# Mutating a minibinder against a Clostridium DUF5659 protein

The target was a DUF5659 domain-containing protein from Clostridium.

Target sequence: MILKEHISILSKNKITWLRINGIKEVDKKIIHKKDKNFVAYIYTATKELKDVLLEYKYNGNLQDFIRSFKEVNFEMSSYLIDKRERNI

Starting binder: MSEEEKAAKRLIEEMREEIPKKSKKMSKEQREHAMFLLGLMEFFLEQGDYRKLRRAAKELKEELSN

This is the structural model for those sequences.
């Protein structure tokens, strides 16, 4: 039965991308790993889902944005730590 | 500039102004995700994808409501 083929996604960025592209999860599950709880979003593995995930992976402009966003967040966090250490 | 482009730019500015108003009630992770969603709205503006821009705005409004 097609409904038994499912994909678990934990990445908030991928989940957000899927939702913006009109793809909704069919379930959510808690995953217990290394003392931590994670929420996995469960999707039916349709062709549409797979196509949207391929776009995510191979959209160069999107991936450049995601990489730059992460770099800026790291730089801002590092700057704040450096200022705090200098004040001590 | 099209009417959709004008409306999209206004929506982006509205969301940009709302994030600081809500930020003291938000965790660092929530603020980062809100800024990510705003970045996606700008990305979709550059692509001319106004439907996805509006969907990203809806997600951002929901993030700001919590």
């Amino acid at each position: 039965m097609i409904l038994k083929e499912h994909i678990s996604i934990l990445s908030k960025n991928k989940i957000t991308w899927l939702r913006i592209n009109g793809i909704k999860e069919v379930d959510k599950k808690i995953i217990h790993k290394k003392d931590k709880n994670f929420v996995a979003y469960i999707y039916t593995a349709t062709k549409e889902l797979k196509d949207v995930l391929l776009e995510y992976k191979y959209n160069g402009n999107l991936q450049d944005f995601i990489r730059s966003f992460k770099e800026v967040n790291f730089e801002m966090s590092s700057y704040l730590i450096d200022k705090r250490e200098r004040n001590i | 500039m099209s009417e959709e482009e004008k409306a999209a730019k206004r929506l982006i500015e509205e969301m940009r102004e709302e994030i600081p108003k809500k930020s003291k009630k938000m965790s660092k992770e929530q603020r980062e995700h809100a800024m990510f969603l705003l970045g996606l709205m700008e990305f979709f503006l550059e692509q001319g994808d106004y439907r996805k821009l509006r969907r990203a705005a809806k997600e951002l409004k929901e993030e700001l409501s919590n």

Every structure and every effect on binding described here was predicted computationally, not measured.

## 1. L40N

Binder L40, in helix 2, rested against target F65. With asparagine there, predicted binding was weaker, and the starting design remained the parent. The mutant could not be placed reliably on the target. A polar amide is probably a poor substitute for leucine against an aromatic ring.

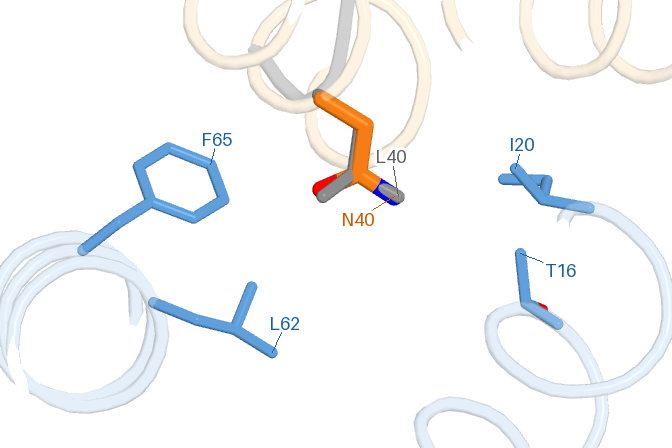
L40N laid onto the parent's pose near target T16, I20, L62 and F65, with the old side chain gray, the new one orange and target residues blue. Here and below, any dashes link polar atoms that lie close in one sampled model; only those that persist from model to model count as bonds in the text.

## 2. F43L

Further along helix 2, F43 contacted target N61 and L62. The predicted effect of leucine was positive, and this mutant became the parent. L43 kept both partners, so the contacts alone did not explain the gain; a smaller, still hydrophobic side chain may simply have fitted better.

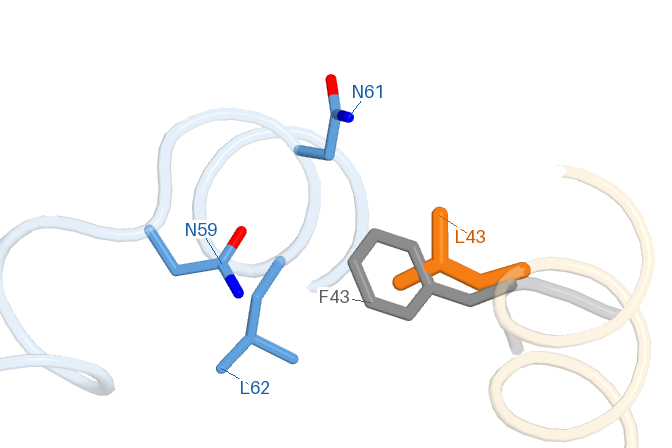
F43L with target N59, N61 and L62.

## 3. H33W

Binder H33 lay against target K12 and T16. Tryptophan brought a large predicted loss and was dropped. No dependable binding arrangement emerged, perhaps because the broad, fused ring was the wrong shape for this space.

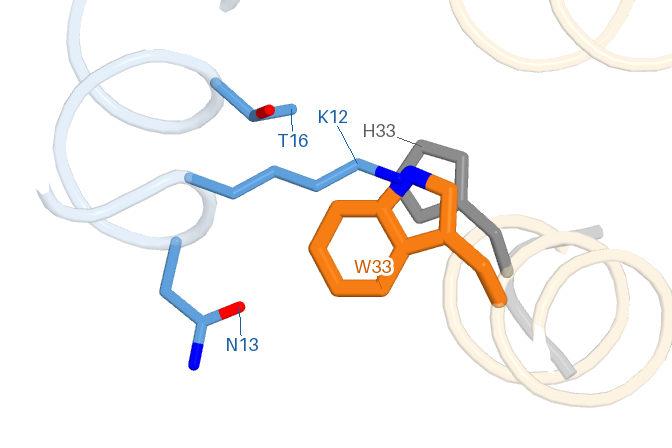
H33W with target K12, N13 and T16.

## 4. K28L, M35A and A56V

In helix 2, K28 grazed target S77 and M35 leaned on target F69; in helix 3, A56 met target I20. The predicted effect was strongly negative, so the parent stayed. The complex became uncertain. Alanine could have left F69 uncovered, or valine could have crowded I20, but this mutant could not separate the causes.

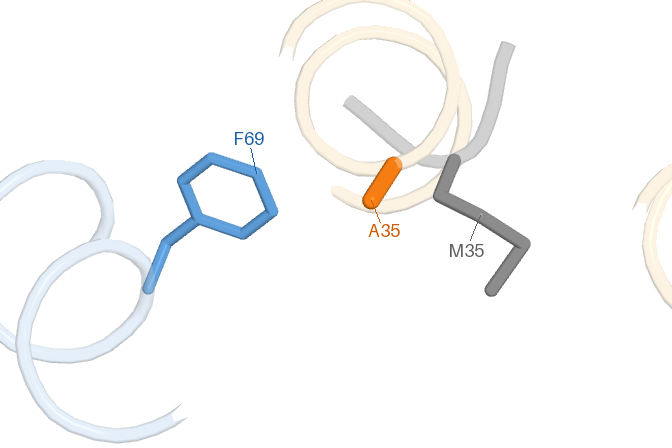
M35A with target F69.

## 5. E32S, F36I and R55M

Binder E32 brushed target F69 and N73, while F36 nestled among target N13, F65, I66 and F69. Binder R55 touched target I20 and hydrogen-bonded to its backbone.

Predicted binding was much weaker, and the set was discarded. With no trustworthy pose, the cause remained open. Isoleucine lacks the ring that spanned the aromatic patch, and methionine's side chain cannot donate a hydrogen bond, so either could have contributed.

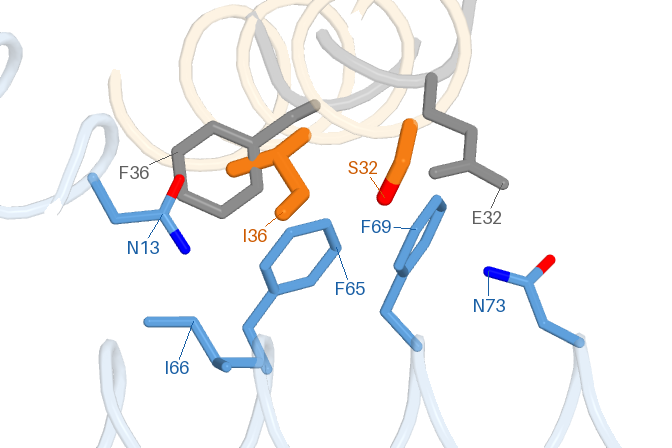
F36I and E32S with target N13, F65, I66, F69 and N73.

## 6. F44Y and K52H

Binder F44 sat against target W17 and I20. Binder K52 also touched I20, hydrogen-bonded to target N21 and formed a salt bridge with target E55.

The pair gave a large predicted loss and was not kept. Its position on the target was unresolved. Tyrosine may have pushed a hydroxyl into a nonpolar contact, or the shorter, mostly neutral histidine may have failed to replace lysine.

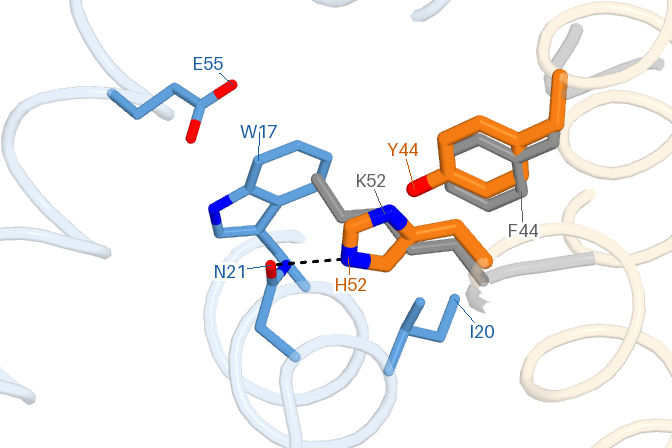
K52H and F44Y with target W17, I20, N21 and E55.

## 7. L43D

The parent's L43 contacted target N61 and L62. Aspartate made predicted binding far weaker, so leucine stayed. The mutant had no convincing pose. The two side chains branch similarly, which suggested that the trouble was chemical: burying a carboxylate against L62 would cost it favorable contacts with water.

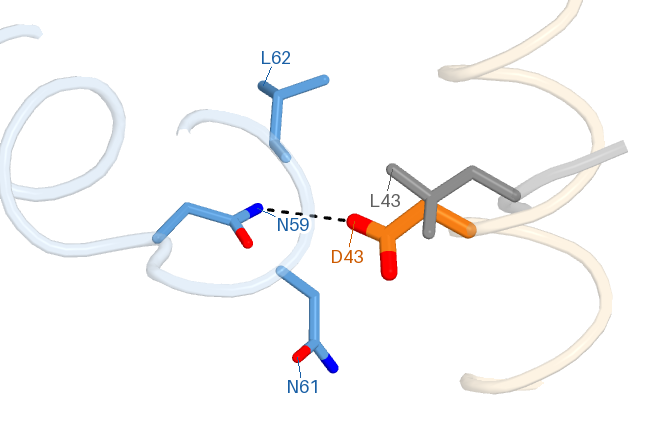
L43D with target N59, N61 and L62.

## 8. E29R and E32L

Binder E29 formed a salt bridge with target K12, and binder E32 lightly touched target F69 and N73. The predicted effect was sharply negative, and neither mutation was retained. No reliable complex was obtained. Arginine would turn attraction to K12 into repulsion, a plausible cause, although E32L could have shared the blame.

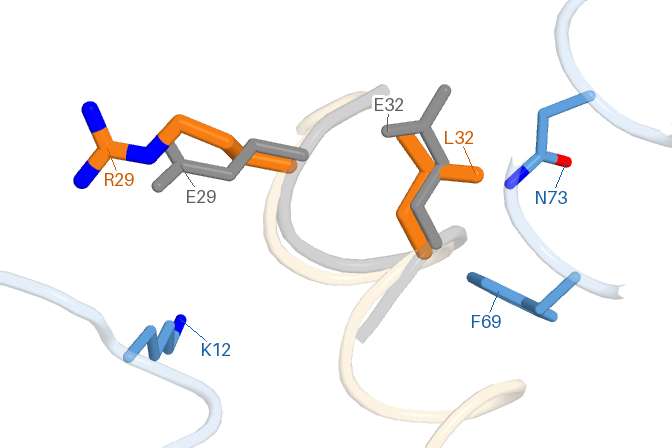
E32L and E29R with target K12, F69 and N73.

## 9. H33T

Here threonine replaced the binder histidine beside target K12 and T16. A large predicted loss followed, leaving the parent unchanged and the mutant's placement in doubt. Threonine may have been too short to cover these residues, and its beta-branching is also unfavorable in helices.

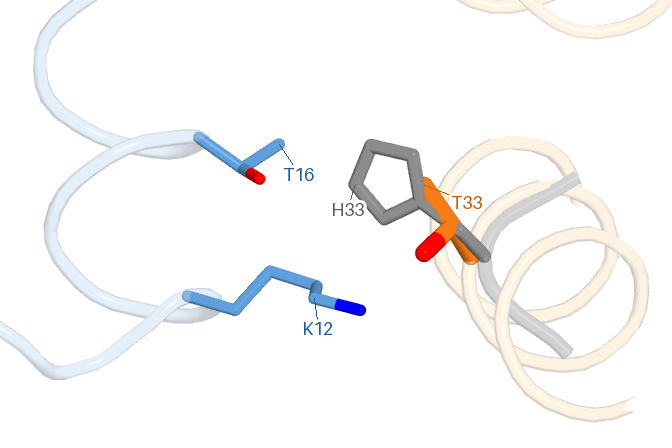
H33T with target K12 and T16.

## 10. F36L and E59D

Binder F36 contacted target N13, F65, I66 and F69, while E59, in helix 3, lay along target R19 and formed a salt bridge with it. Predicted binding was much weaker, and both mutations were dropped.

The pose was again uncertain. Aspartate keeps the charge but shortens the reach, and leucine gives up the ring. Both mutants lacking F36 had fared badly, hinting that the ring mattered, though neither changed it alone.

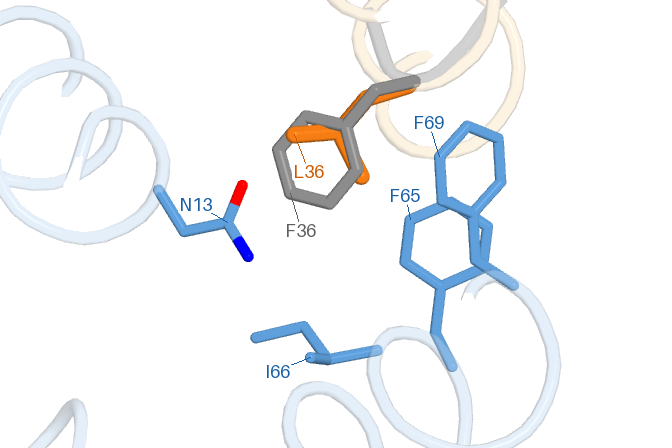
F36L laid onto the parent's pose, with target N13, F65, I66 and F69.

## 11. A56V

Binder A56, which touched target I20, was now mutated by itself. The predicted effect was strongly negative, so alanine remained. The mutant found no credible pose, probably because two extra methyl groups did not fit where helix 3 approached I20. This mutation alone could have accounted for the loss in mutant 4.

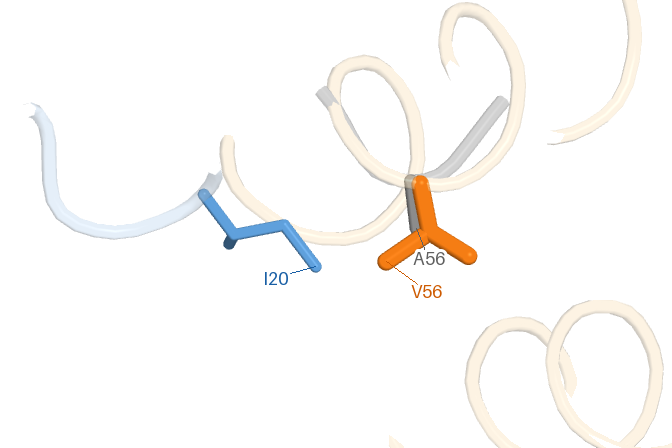
A56V with target I20.

## 12. M35Q and E59M

Binder M35 rested on target F69, and binder E59 was paired with target R19. Together the mutations gave a predicted gain, making this the new parent.

Q35 still contacted F69. M59 gave up the salt bridge but lay against both R19 and target T16, while binder K52 lost its polar links to target N21 and E55. Those interactions were apparently dispensable here. Methionine's flexible, nonpolar chain may have covered the surface better, but the credit could not be divided between the mutations.

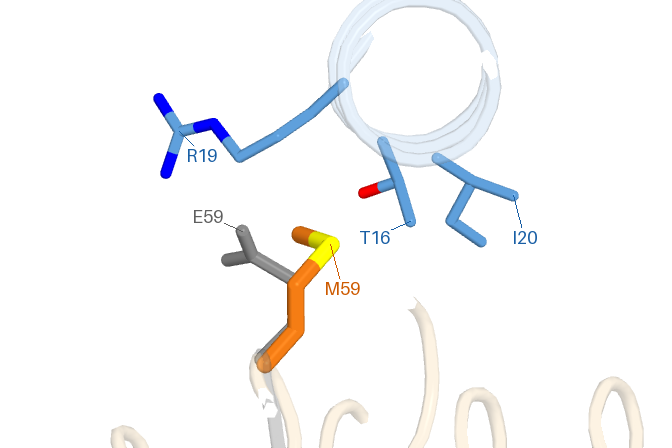
E59M with target T16, R19 and I20.

## 13. E3R, H33D and M59V

Binder E3, in helix 1, had no consistent target partner. H33 touched target K12 and T16, and M59 touched target T16 and R19. Predicted binding was weaker, and the parent was retained.

R3 likewise made no lasting contact. D33 gained a salt bridge with K12, V59 kept R19, and binder K52 picked up target W17. However, both shortened side chains lost T16, which may have outweighed the new interactions.

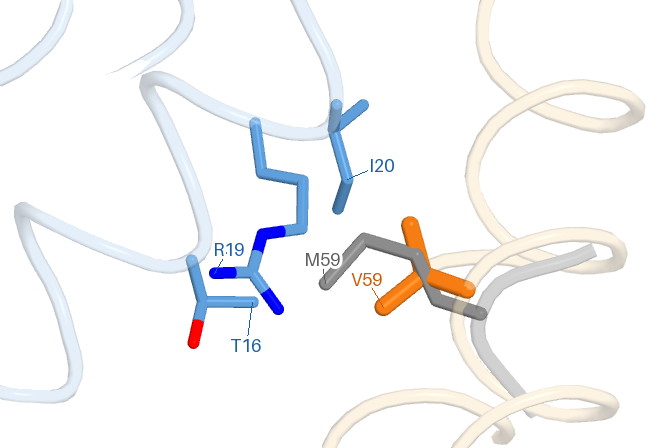
M59V with target T16, R19 and I20.

## 14. E32Q

Binder E32 skimmed target F69 and N73. Glutamine left predicted binding essentially unchanged and was not adopted. Q32 made the same light contacts, and binder K52 regained its hydrogen bond to target N21. The charge at position 32 seemed to matter little.

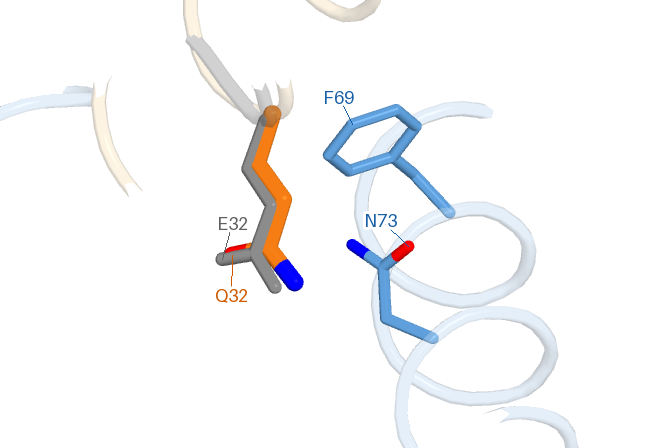
E32Q with target F69 and N73.

## 15. M59I

Binder M59 spanned target T16 and R19. The predicted effect of isoleucine was about neutral, so methionine stayed. I59 contacted R19 and target I20, while binder H33 exchanged its packing against T16 for a hydrogen bond. One nonpolar contact may have compensated for another at position 59.

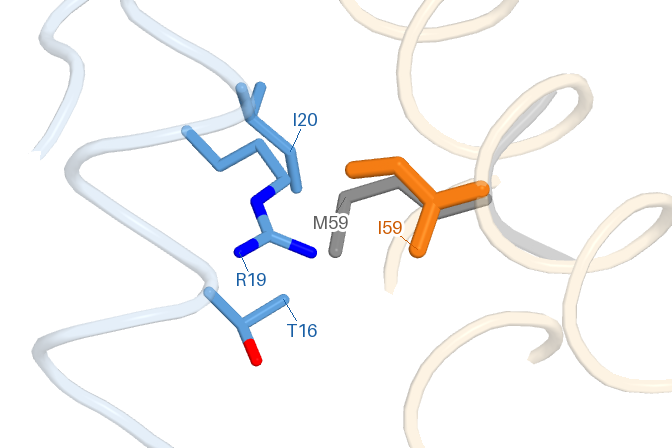
M59I with target T16, R19 and I20.

## 16. H33Y

The binder histidine adjoining target K12 and T16 was changed to tyrosine. Predicted binding was stronger, and the mutant became the parent. Y33 kept both contacts and added a hydrogen bond to T16. A single ring with a polar tip seemed to supply reach that threonine and aspartate lacked, without tryptophan's width.

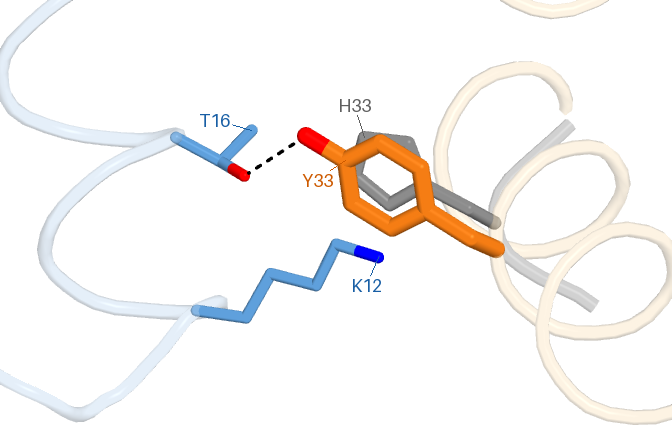
H33Y with target K12 and T16.

## 17. E17A, E32T and R55N

Binder E17, in helix 1, had no persistent target contact, and E32 now rested against target N73. Binder R55 touched target I20 and hydrogen-bonded to its backbone. The combination produced a predicted gain and was kept.

A17 also lacked a steady partner, T32 settled against target F69, and N55 preserved both interactions with I20. Threonine's methyl group may have suited the ring, and asparagine may have made the bond with less flexibility to lose, but no mutation was isolated.

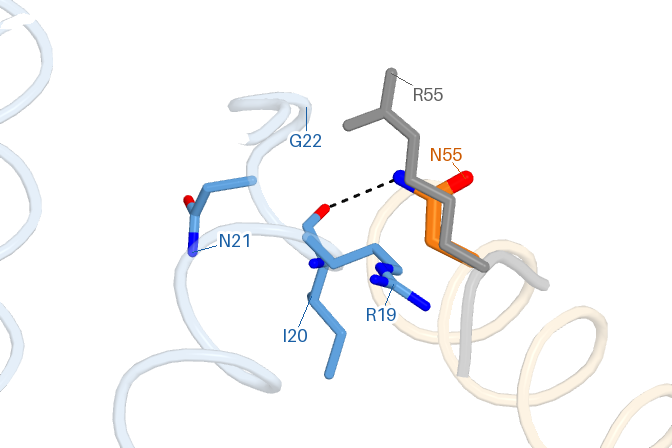
R55N with target R19, I20, N21 and G22.

## What the predictions favor

Mutant 17 was the best design, with a confidently modelled interface and much stronger predicted binding than the start. It carried E17A, E32T, H33Y, M35Q, F43L, R55N and E59M.

Final binder: MSEEEKAAKRLIEEMRAEIPKKSKKMSKEQRTYAQFLLGLMELFLEQGDYRKLRNAAKMLKEELSN

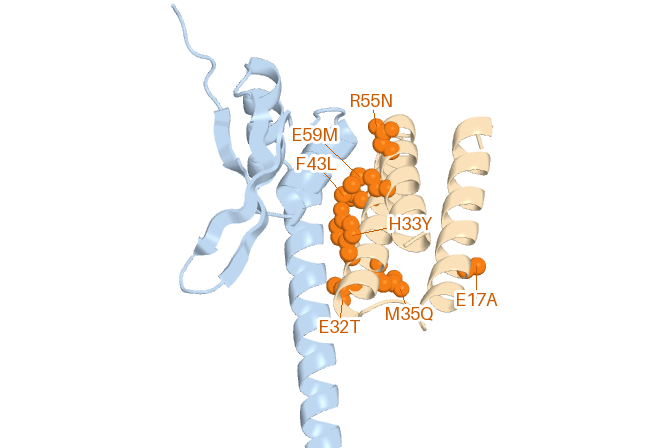
The final complex, with the target pale blue, the binder pale orange and side chains differing from the start as orange spheres.

The predictions favored a largely hydrophobic face on binder helix 2: F36 against target F65, I66 and F69, L40 against F65, leucine at 43 against N61 and L62, and F44 against W17 and I20. Binder T32 and Q35 flanked target F69, and tyrosine at 33 covered target K12 while hydrogen-bonding to T16.

On helix 3, they favored a small alanine at 56 against target I20, with binder K52 alongside and a side chain at 55 able to hydrogen-bond to the I20 backbone. Methionine or isoleucine at 59 suited target R19 without a salt bridge.

They disfavored asparagine at binder position 40, aspartate at 43, tryptophan or threonine at 33, and valine at 56. Replacing F36, F44 or K52, or putting a positive charge at 29 near target K12, also looked risky, though these were tried only in combinations.